# A minibinder for a DUF3800 domain-containing protein

The surface this binder covers combines helices, strands and loops, with many lysines and arginines scattered among hydrophobic side chains. It belongs to a DUF3800 domain-containing protein from the Patescibacteria group. All structures and binding effects described here are computed, and none has been measured.

Target sequence: MANIQHYIFVDESGDPGKPFETNADGNKIPTGASLFYILTAIYLDSVKLFALENEIMEIRQKYGFRSEIKSTIIPLPMYMDLLAIINKIGIPVYYRLVDKQTYKGKFATAGHVKLHNIFDDYNLSKLVLFTTQKQKLTESEVVIDRADRRMYNGDYFSSFDEYLFGRVNTKTIKRIKHITHVNSEYVNAMQLSDLVSGAIKDYFTGKNKDLRRVIDKNYLYKIW

Starting binder, 82 residues: MSLAEEIEERLEKKYPDNPDQVEAFQNDVKFPLKDGTVEGMLEVLGVDPNDPDYDEKAEKVKKMSREEFVDKAEKQFKKFIS

Folding the sequences together gives this model.
């Protein structure tokens, strides 16, 4: 029988840029960047991924929903049903949250393109490292949204992939084997990761605390 | 010798059966410790940057000996491998 495969689906909500900048008059002016930046990683082996596909198919049928599942467009009951899959299947969720208004940590002053990408790359690599360590993974596949990485330097994916491999793998253990860049429109697990990111964000902004509360705390791991 | 190198030396000596986890932890800590900032040190110690007590913890780290910092980093390593 083929070996059980291991997948880590990573998504982000918000952006790593500064939400305000100081103009020449000393006034704070909004930049258009969000007040939060959240990275989530969900872990599924191939058995659980198959179960997830079935659960999402049943929920799509229940609500008559055929398009890409996005936190901003699905009805609230459907959103809650999708989040409940985490509990039903037992899907570990690892996340790193930055509230930019209270954030005092490393890279707090990053606000230009180079520092912005370094912050993003560092946080993503830390999530993958901790996820693979806690789940004791080898030969796993990291799945990320292709569109999120294309604008960095024209050859963005190759540079990011080398960084991630170097941060996570060791001389003796290959924690990750492949980094797969996908269009999330075709990947249900990526769409679930987006919903989880959105639920965490809404909880910390206070917009809707009920979404994150659907998820059993035993599956939520905040990484620092 | 850098703080990151001191941590690695301690962990290599104390955890000879975990060479992969020591290397992985070192890959995780050397980046935030690169510029010697208090913020990087707190990152290694697992301090939530949104913690209401962050400034108090930062002041404690400024007064911390290198040996005490390495002891606390080892506690983070133990959590990492548990």
């Amino acid at each position: 029988m083929a070996n059980i495969q291991h997948y880590i689906f990573v998504d982000e909500s918000g952006d790593p840029g500064k939400p305000f900048e100081t103009n020449a008059d000393g006034n704070k002016i909004p930049t258009g960047a969000s007040l939060f930046y959240i990275l989530t990683a969900i872990y599924l082996d191939s058995v659980k991924l198959f179960a997830l596909e079935n659960e999402i198919m049943e929920i799509r049928q229940k609500y008559g929903f055929r398009s890409e599942i996005k936190s901003t467009i699905i009805p609230l009951p459907m959103y809650m049903d999708l989040l409940a899959i985490i509990n039903k299947i037992g899907i570990p969720v690892y996340y790193r949250l930055v509230d930019k208004q209270t954030y005092k940590g490393k890279f707090a002053t990053a606000g230009h393109v180079k520092l912005h990408n370094i912050f993003d790359d560092y946080n993503l690599s830390k999530l993958v490292l901790f996820t693979t360590q806690k789940q004791k993974l080898t030969e796993s596949e990291v799945v990320i949204d292709r569109a999120d990485r294309r604008m960095y330097n024209g050859d963005y994916f190759s540079s990011f992939d080398e960084y991630l491999f170097g941060r996570v793998n060791t001389k003796t253990i290959k924690r990750i084997k492949h980094i797969t860049h996908v269009n999330s429109e075709y990947v249900n697990a990526m769409q679930l990761s987006d919903l989880v990111s959105g639920a965490i964000k809404d909880y910390f902004t206070g917009k809707n605390k009920d979404l994150r509360r659907v998820i059993d705390k035993n599956y939520l791991y905040k990484i620092w | 010798m850098s703080l990151a190198e001191e941590i690695e030396e301690r962990l290599e000596k104390k955890y000879p059966d975990n060479p992969d986890q020591v290397e992985a932890f070192q890959n995780d800590v050397k980046f935030p410790l690169k510029d010697g900032t208090v913020e990087g040190m707190l990152e290694v110690l697992g301090v939530d940057p949104n913690d209401p007590d962050y400034d108090e913890k930062a002041e404690k780290v400024k007064k911390m000996s290198r040996e005490e910092f390495v002891d606390k980093a080892e506690k983070q390593f133990k959590k990492f491998i548990s």

Each design makes substitutions in the working design, the best binder so far, and is compared with it.

## P32A

With P32A, predicted affinity decreases. Pro32, in binder helix 2, only grazes target Lys106 and Tyr122. Alanine adds a backbone hydrogen bond to Lys106, but binder Thr37 loses its bond to that lysine and binder Phe31 leaves target Ile118. These shifts may outweigh the gain.

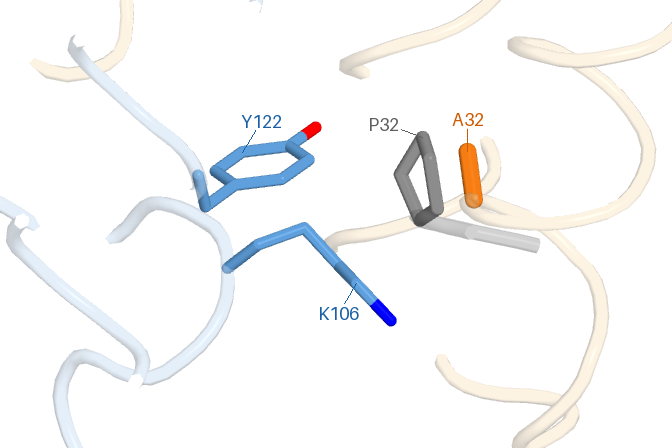
P32A near target Lys106 and Tyr122, with the old side chain gray, the new one orange and target residues blue. Dashes in these pictures mark polar contacts in a single prediction; only those that persist from model to model count as bonds in the text.

## Q21Y

Q21Y scores far below the working design. Gln21, in helix 2, brushes target Gln133 and Arg175. The variant cannot be placed reliably on the target, perhaps because the ring crowds this edge.

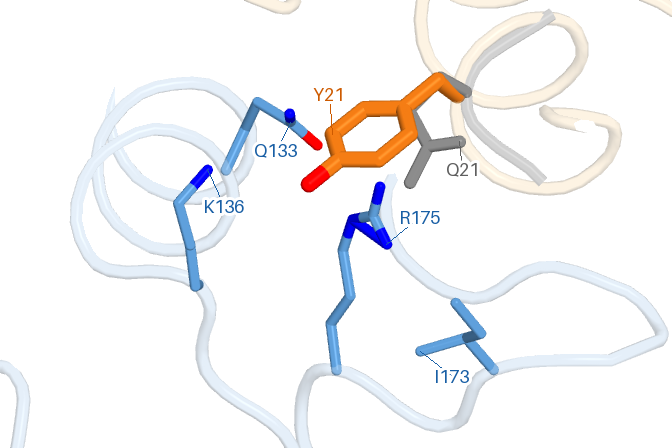
Q21Y laid onto the earlier pose, near target Gln133, Lys136, Ile173 and Arg175.

## K72E

K72E increases predicted affinity and enters the working design. Neither side chain at this helix 5 position steadily touches the target, though binder Asn50 gains a hydrogen bond to the backbone of target Thr102. A more negative binder may suit the basic surface, but the contacts leave the cause open.

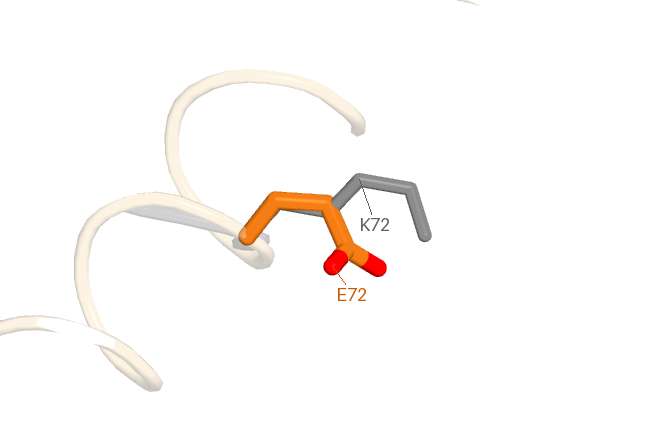
K72E, with no target residue close enough to draw.

## P49Q

Predicted affinity decreases sharply with P49Q. The binder's loop residue Pro49 rests against target Tyr103 and Trp224 and forms a backbone hydrogen bond with Lys104. Glutamine yields no dependable pose. Proline probably both shapes the loop and fits the aromatic rings.

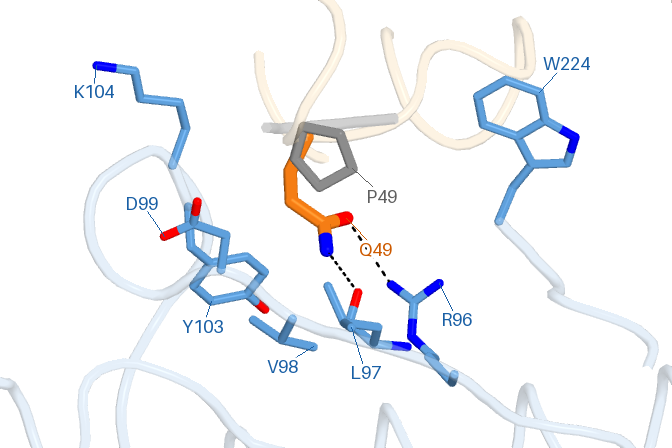
P49Q beside target Tyr103, Lys104 and Trp224.

## D35A, E43S and N50K

Together, D35A, E43S and N50K score far below the working design, and their binding mode is uncertain. Asp35, in a loop, forms a salt bridge with target Lys106, while Glu43, in helix 3, pairs with target Arg96 and Lys126. Asn50, another loop residue, hydrogen-bonds to target Asp99 and Thr102. Removing two acids and adding a lysine plausibly spoils the charge match, though the individual effects are unknown.

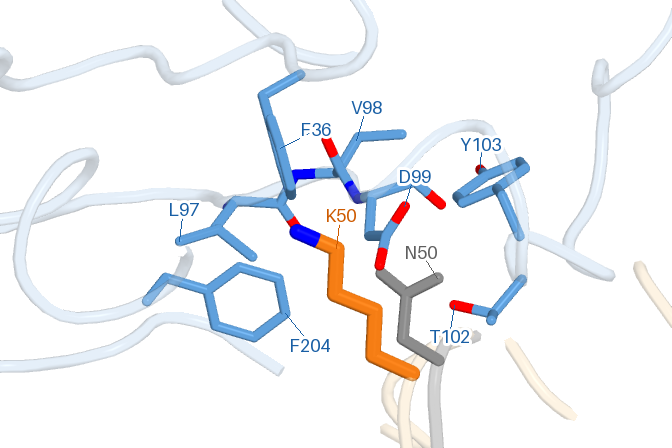
N50K laid onto the earlier pose, near target Asp99, Thr102 and Tyr103.

## F80Y

F80Y causes a large decrease in predicted affinity. Phe80, in helix 5, nestles against target Leu129, Phe130 and Gln133. Tyrosine adds only a hydroxyl, yet no convincing complex emerges. This largely nonpolar patch may lack room or a partner for it.

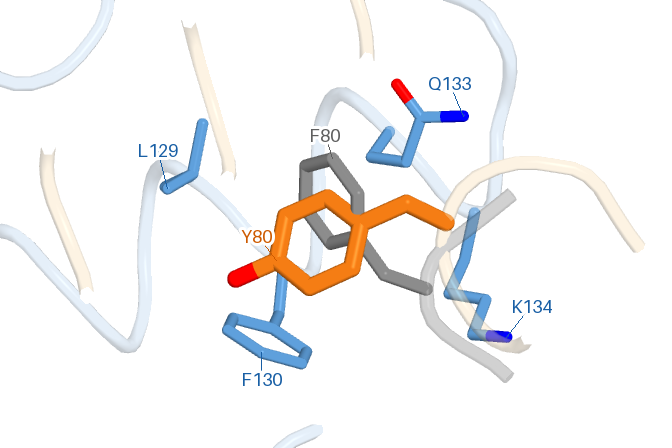
F80Y laid onto the earlier pose, against target Leu129, Phe130, Gln133 and Lys134.

## F31E

F31E leaves predicted affinity about unchanged and is not kept. Phe31, in helix 2, lies against target Phe107, Ile118 and Tyr122. Glutamate loses Ile118 but still touches both rings, suggesting that the binder needs no aromatic side chain here.

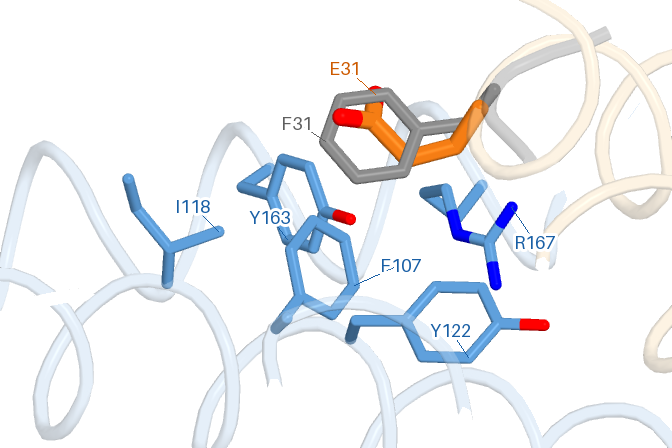
F31E among target Phe107, Ile118, Tyr122, Tyr163 and Arg167.

## D20L, E43Y and D55Y

The design carrying D20L, E43Y and D55Y scores far lower and has no reliable placement. Each substitution removes a salt bridge: Asp20 in helix 2 pairs with target Arg175, Glu43 with target Arg96 and Lys126, and Asp55 in helix 4 with target Lys104. Neutral, bulkier side chains probably suit these charged partners poorly, but no single substitution can be blamed.

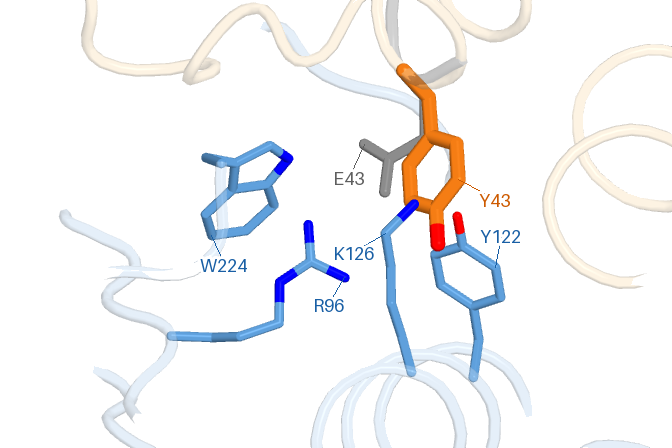
E43Y laid onto the earlier pose, near target Arg96, Tyr122, Lys126 and Trp224.

## Q21I, V47F and Y54W

Combining Q21I, V47F and Y54W decreases predicted affinity greatly. Ile21 makes no lasting contact, and the loop residue Phe47, like valine, merely skims target Trp224. In helix 4, Trp54 lies against target Lys104 and Gly105 but lacks tyrosine's hydrogen bond to the Lys104 backbone. Binder Asp20 also loses contact with target Thr170 and Ile173. Either loss could contribute.

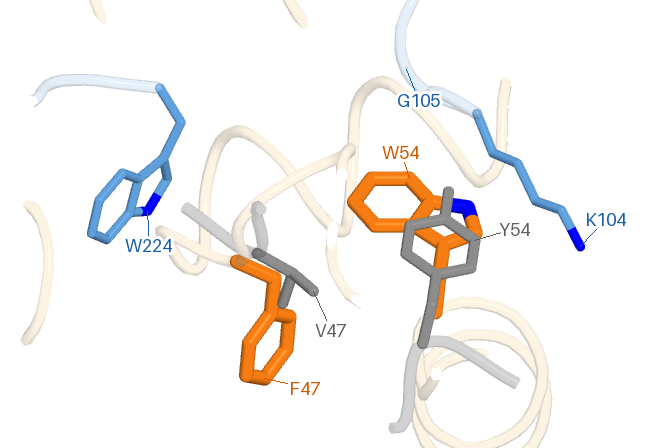
Y54W and V47F near target Lys104, Gly105 and Trp224.

## D28H, F80Y and I81L

D28H, F80Y and I81L together score far below the working design, with no trustworthy pose. Asp28, in helix 2, bridges target Lys126 and Arg167, which a mostly neutral histidine is unlikely to do. Ile81, in helix 5, scarcely reaches target Gln133. Since F80Y alone already causes a large drop, the cost of the other two is unclear.

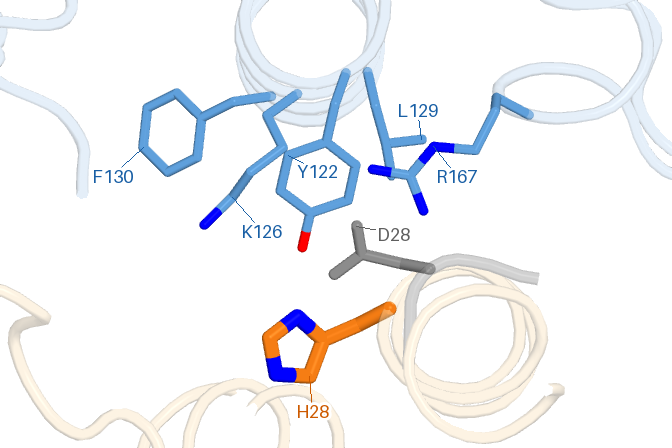
D28H near target Tyr122, Lys126, Leu129, Phe130 and Arg167.

## N27K

Predicted affinity increases with N27K, which joins K72E in the working design. Asn27, in helix 2, hydrogen-bonds through its backbone to target Arg167. Lysine instead bonds to the backbone of target Gly166 and Asn169. Its long side chain probably reaches carbonyl oxygens at the end of a target helix, a favorable setting for positive charge even on a basic surface.

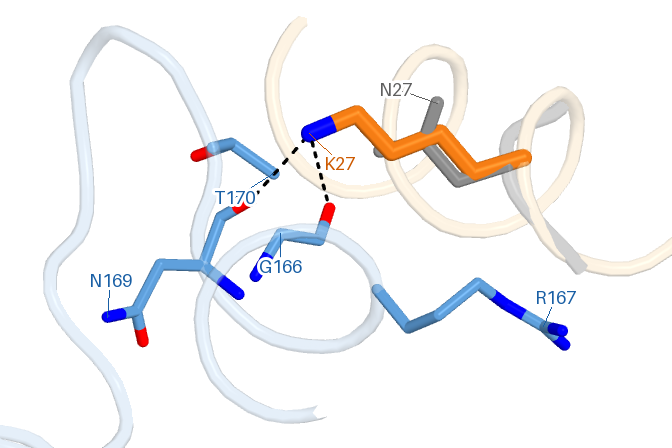
N27K beside target Gly166, Arg167, Asn169 and Thr170.

## S82A

S82A scores level with the working design and is set aside. Serine and alanine at the binder's C-terminus both just brush target Lys134, so the hydroxyl seems to contribute little.

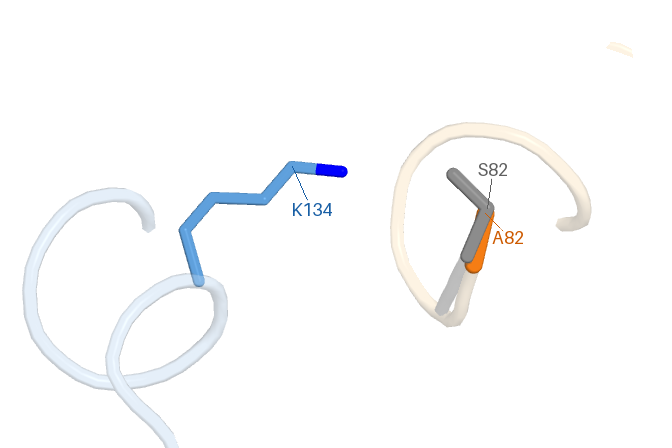
S82A near target Lys134.

## F80I

With F80I, predicted affinity decreases steeply. Isoleucine loses phenylalanine's packing against target Leu129 and Phe130 and only grazes Gln133 and Lys134. Binder Lys79 also loses its backbone hydrogen bond to Lys134. Taken with F80Y, this suggests that the patch needs both the reach and the nonpolar tip of a phenyl ring.

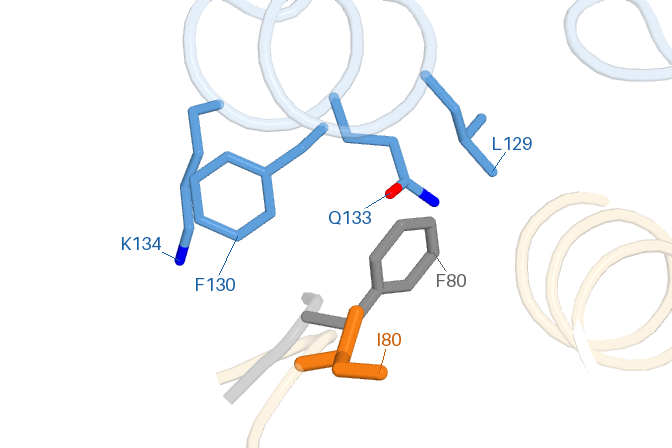
F80I near target Leu129, Phe130, Gln133 and Lys134.

## I7V, F31E and T37S

The combination of I7V, F31E and T37S scores below the working design. Position 7, in helix 1, makes no steady target contact with either side chain, and the loop residue Ser37 keeps threonine's hydrogen bond to target Lys106. Glu31 retains only Tyr122 of phenylalanine's three target partners. Thinner packing, at the interface or within the binder, may be responsible, although F31E alone was neutral earlier.

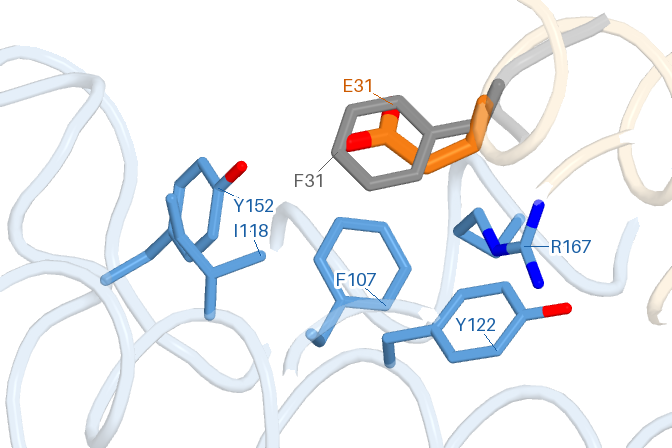
F31E near target Phe107, Ile118, Tyr122, Tyr152 and Arg167.

## F31E, P32D and E39A

F31E, P32D and E39A together increase predicted affinity, and all three are carried forward. Glu31 gives up target Phe107 and Ile118 but lies against Tyr122, Tyr163 and Arg167 and hydrogen-bonds to Tyr163. Where proline touched only lightly, Asp32 forms a salt bridge with target Lys126 and a hydrogen bond to Tyr122. Both new acids bond through their backbones to target Lys106. Ala39, in helix 3, preserves glutamate's packing on target Gly105 and Lys106.

Binder Thr37 and Glu43 each lose a hydrogen bond, but the new polar network appears to compensate. Because Ala32 also bonded to Lys106 and scored lower, the aspartate side chain is a plausible contributor, though no design tests it alone.

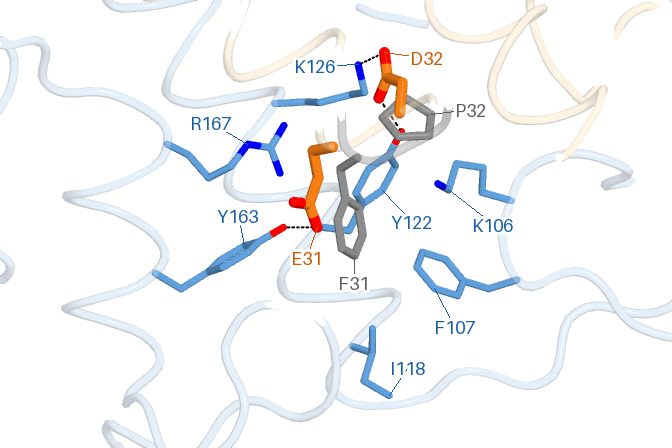
F31E and P32D among target Lys106, Tyr122, Lys126, Tyr163 and Arg167.

## S82W

S82W leaves predicted affinity essentially steady and is not adopted. Unlike serine, tryptophan spreads across target Gln133, Lys136, Thr138 and Ile173 and hydrogen-bonds to the Gln133 backbone. Binder Lys79 loses its bond to target Lys134, which may offset the added contact.

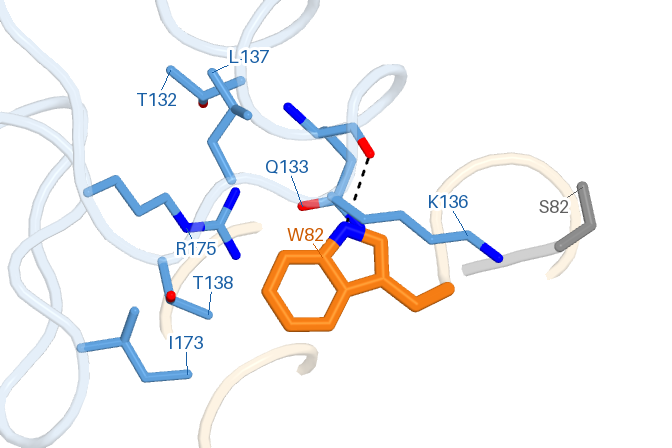
S82W near target Gln133, Lys136, Thr138 and Ile173, with the old binder laid onto the new pose.

## K34R

K34R scores about the same as the working design, which stays as it is. Lys34, in helix 2, has no steady partner, whereas arginine forms a salt bridge with target Asp155. An exposed ion pair competes with water, which may explain the lack of benefit.

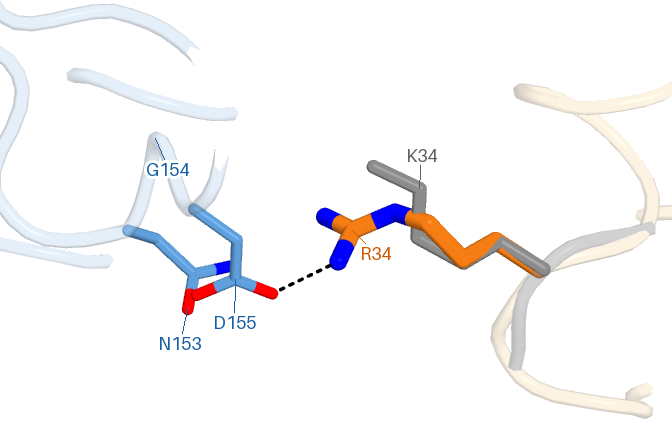
K34R near target Asn153, Gly154 and Asp155.

## The resulting binder

The best design carries N27K, F31E, P32D, E39A and K72E. It scores far above the starting binder, and its interface is predicted with confidence.

Final sequence: MSLAEEIEERLEKKYPDNPDQVEAFQKDVKEDLKDGTVAGMLEVLGVDPNDPDYDEKAEKVKKMSREEFVDEAEKQFKKFIS

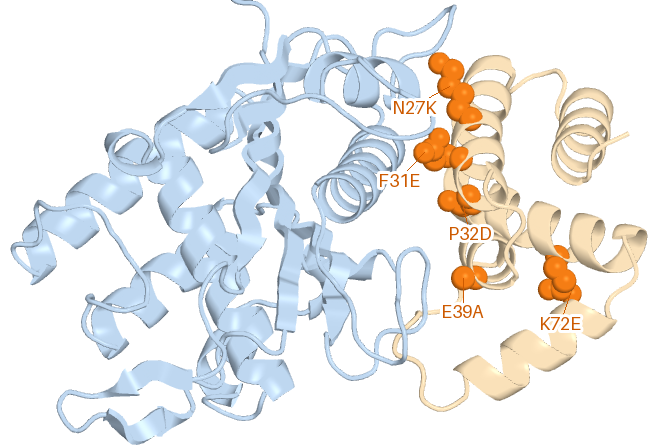
The final complex, with the target pale blue, the binder pale orange and side chains that differ from the start as orange spheres.

## What this target wants

The predictions favor two shape-sensitive binder anchors: Phe80 against target Leu129 and Phe130, and Pro49 against target Tyr103. Around them, they favor acids facing the target's basic residues, with binder Asp20 at Arg175, Asp28 at Lys126 and Arg167, Asp35 at Lys106, Glu43 at Arg96, Asp48 at Lys222 and Asp55 at Lys104. Evidence for these acids comes from contacts and grouped substitutions rather than individual tests.

Binder Lys27 is favored for reaching the target backbone, as are Glu31 and Asp32 in combination with Ala39, and Glu72 away from the interface. Binder Asn50 and Tyr54 supply further hydrogen bonds to the target backbone.

The predictions argue against replacing either anchor, removing several interface acids at once, or placing tyrosine at binder position 21 or alanine at 32. Extra contacts at binder positions 34 and 82 bring no predicted gain.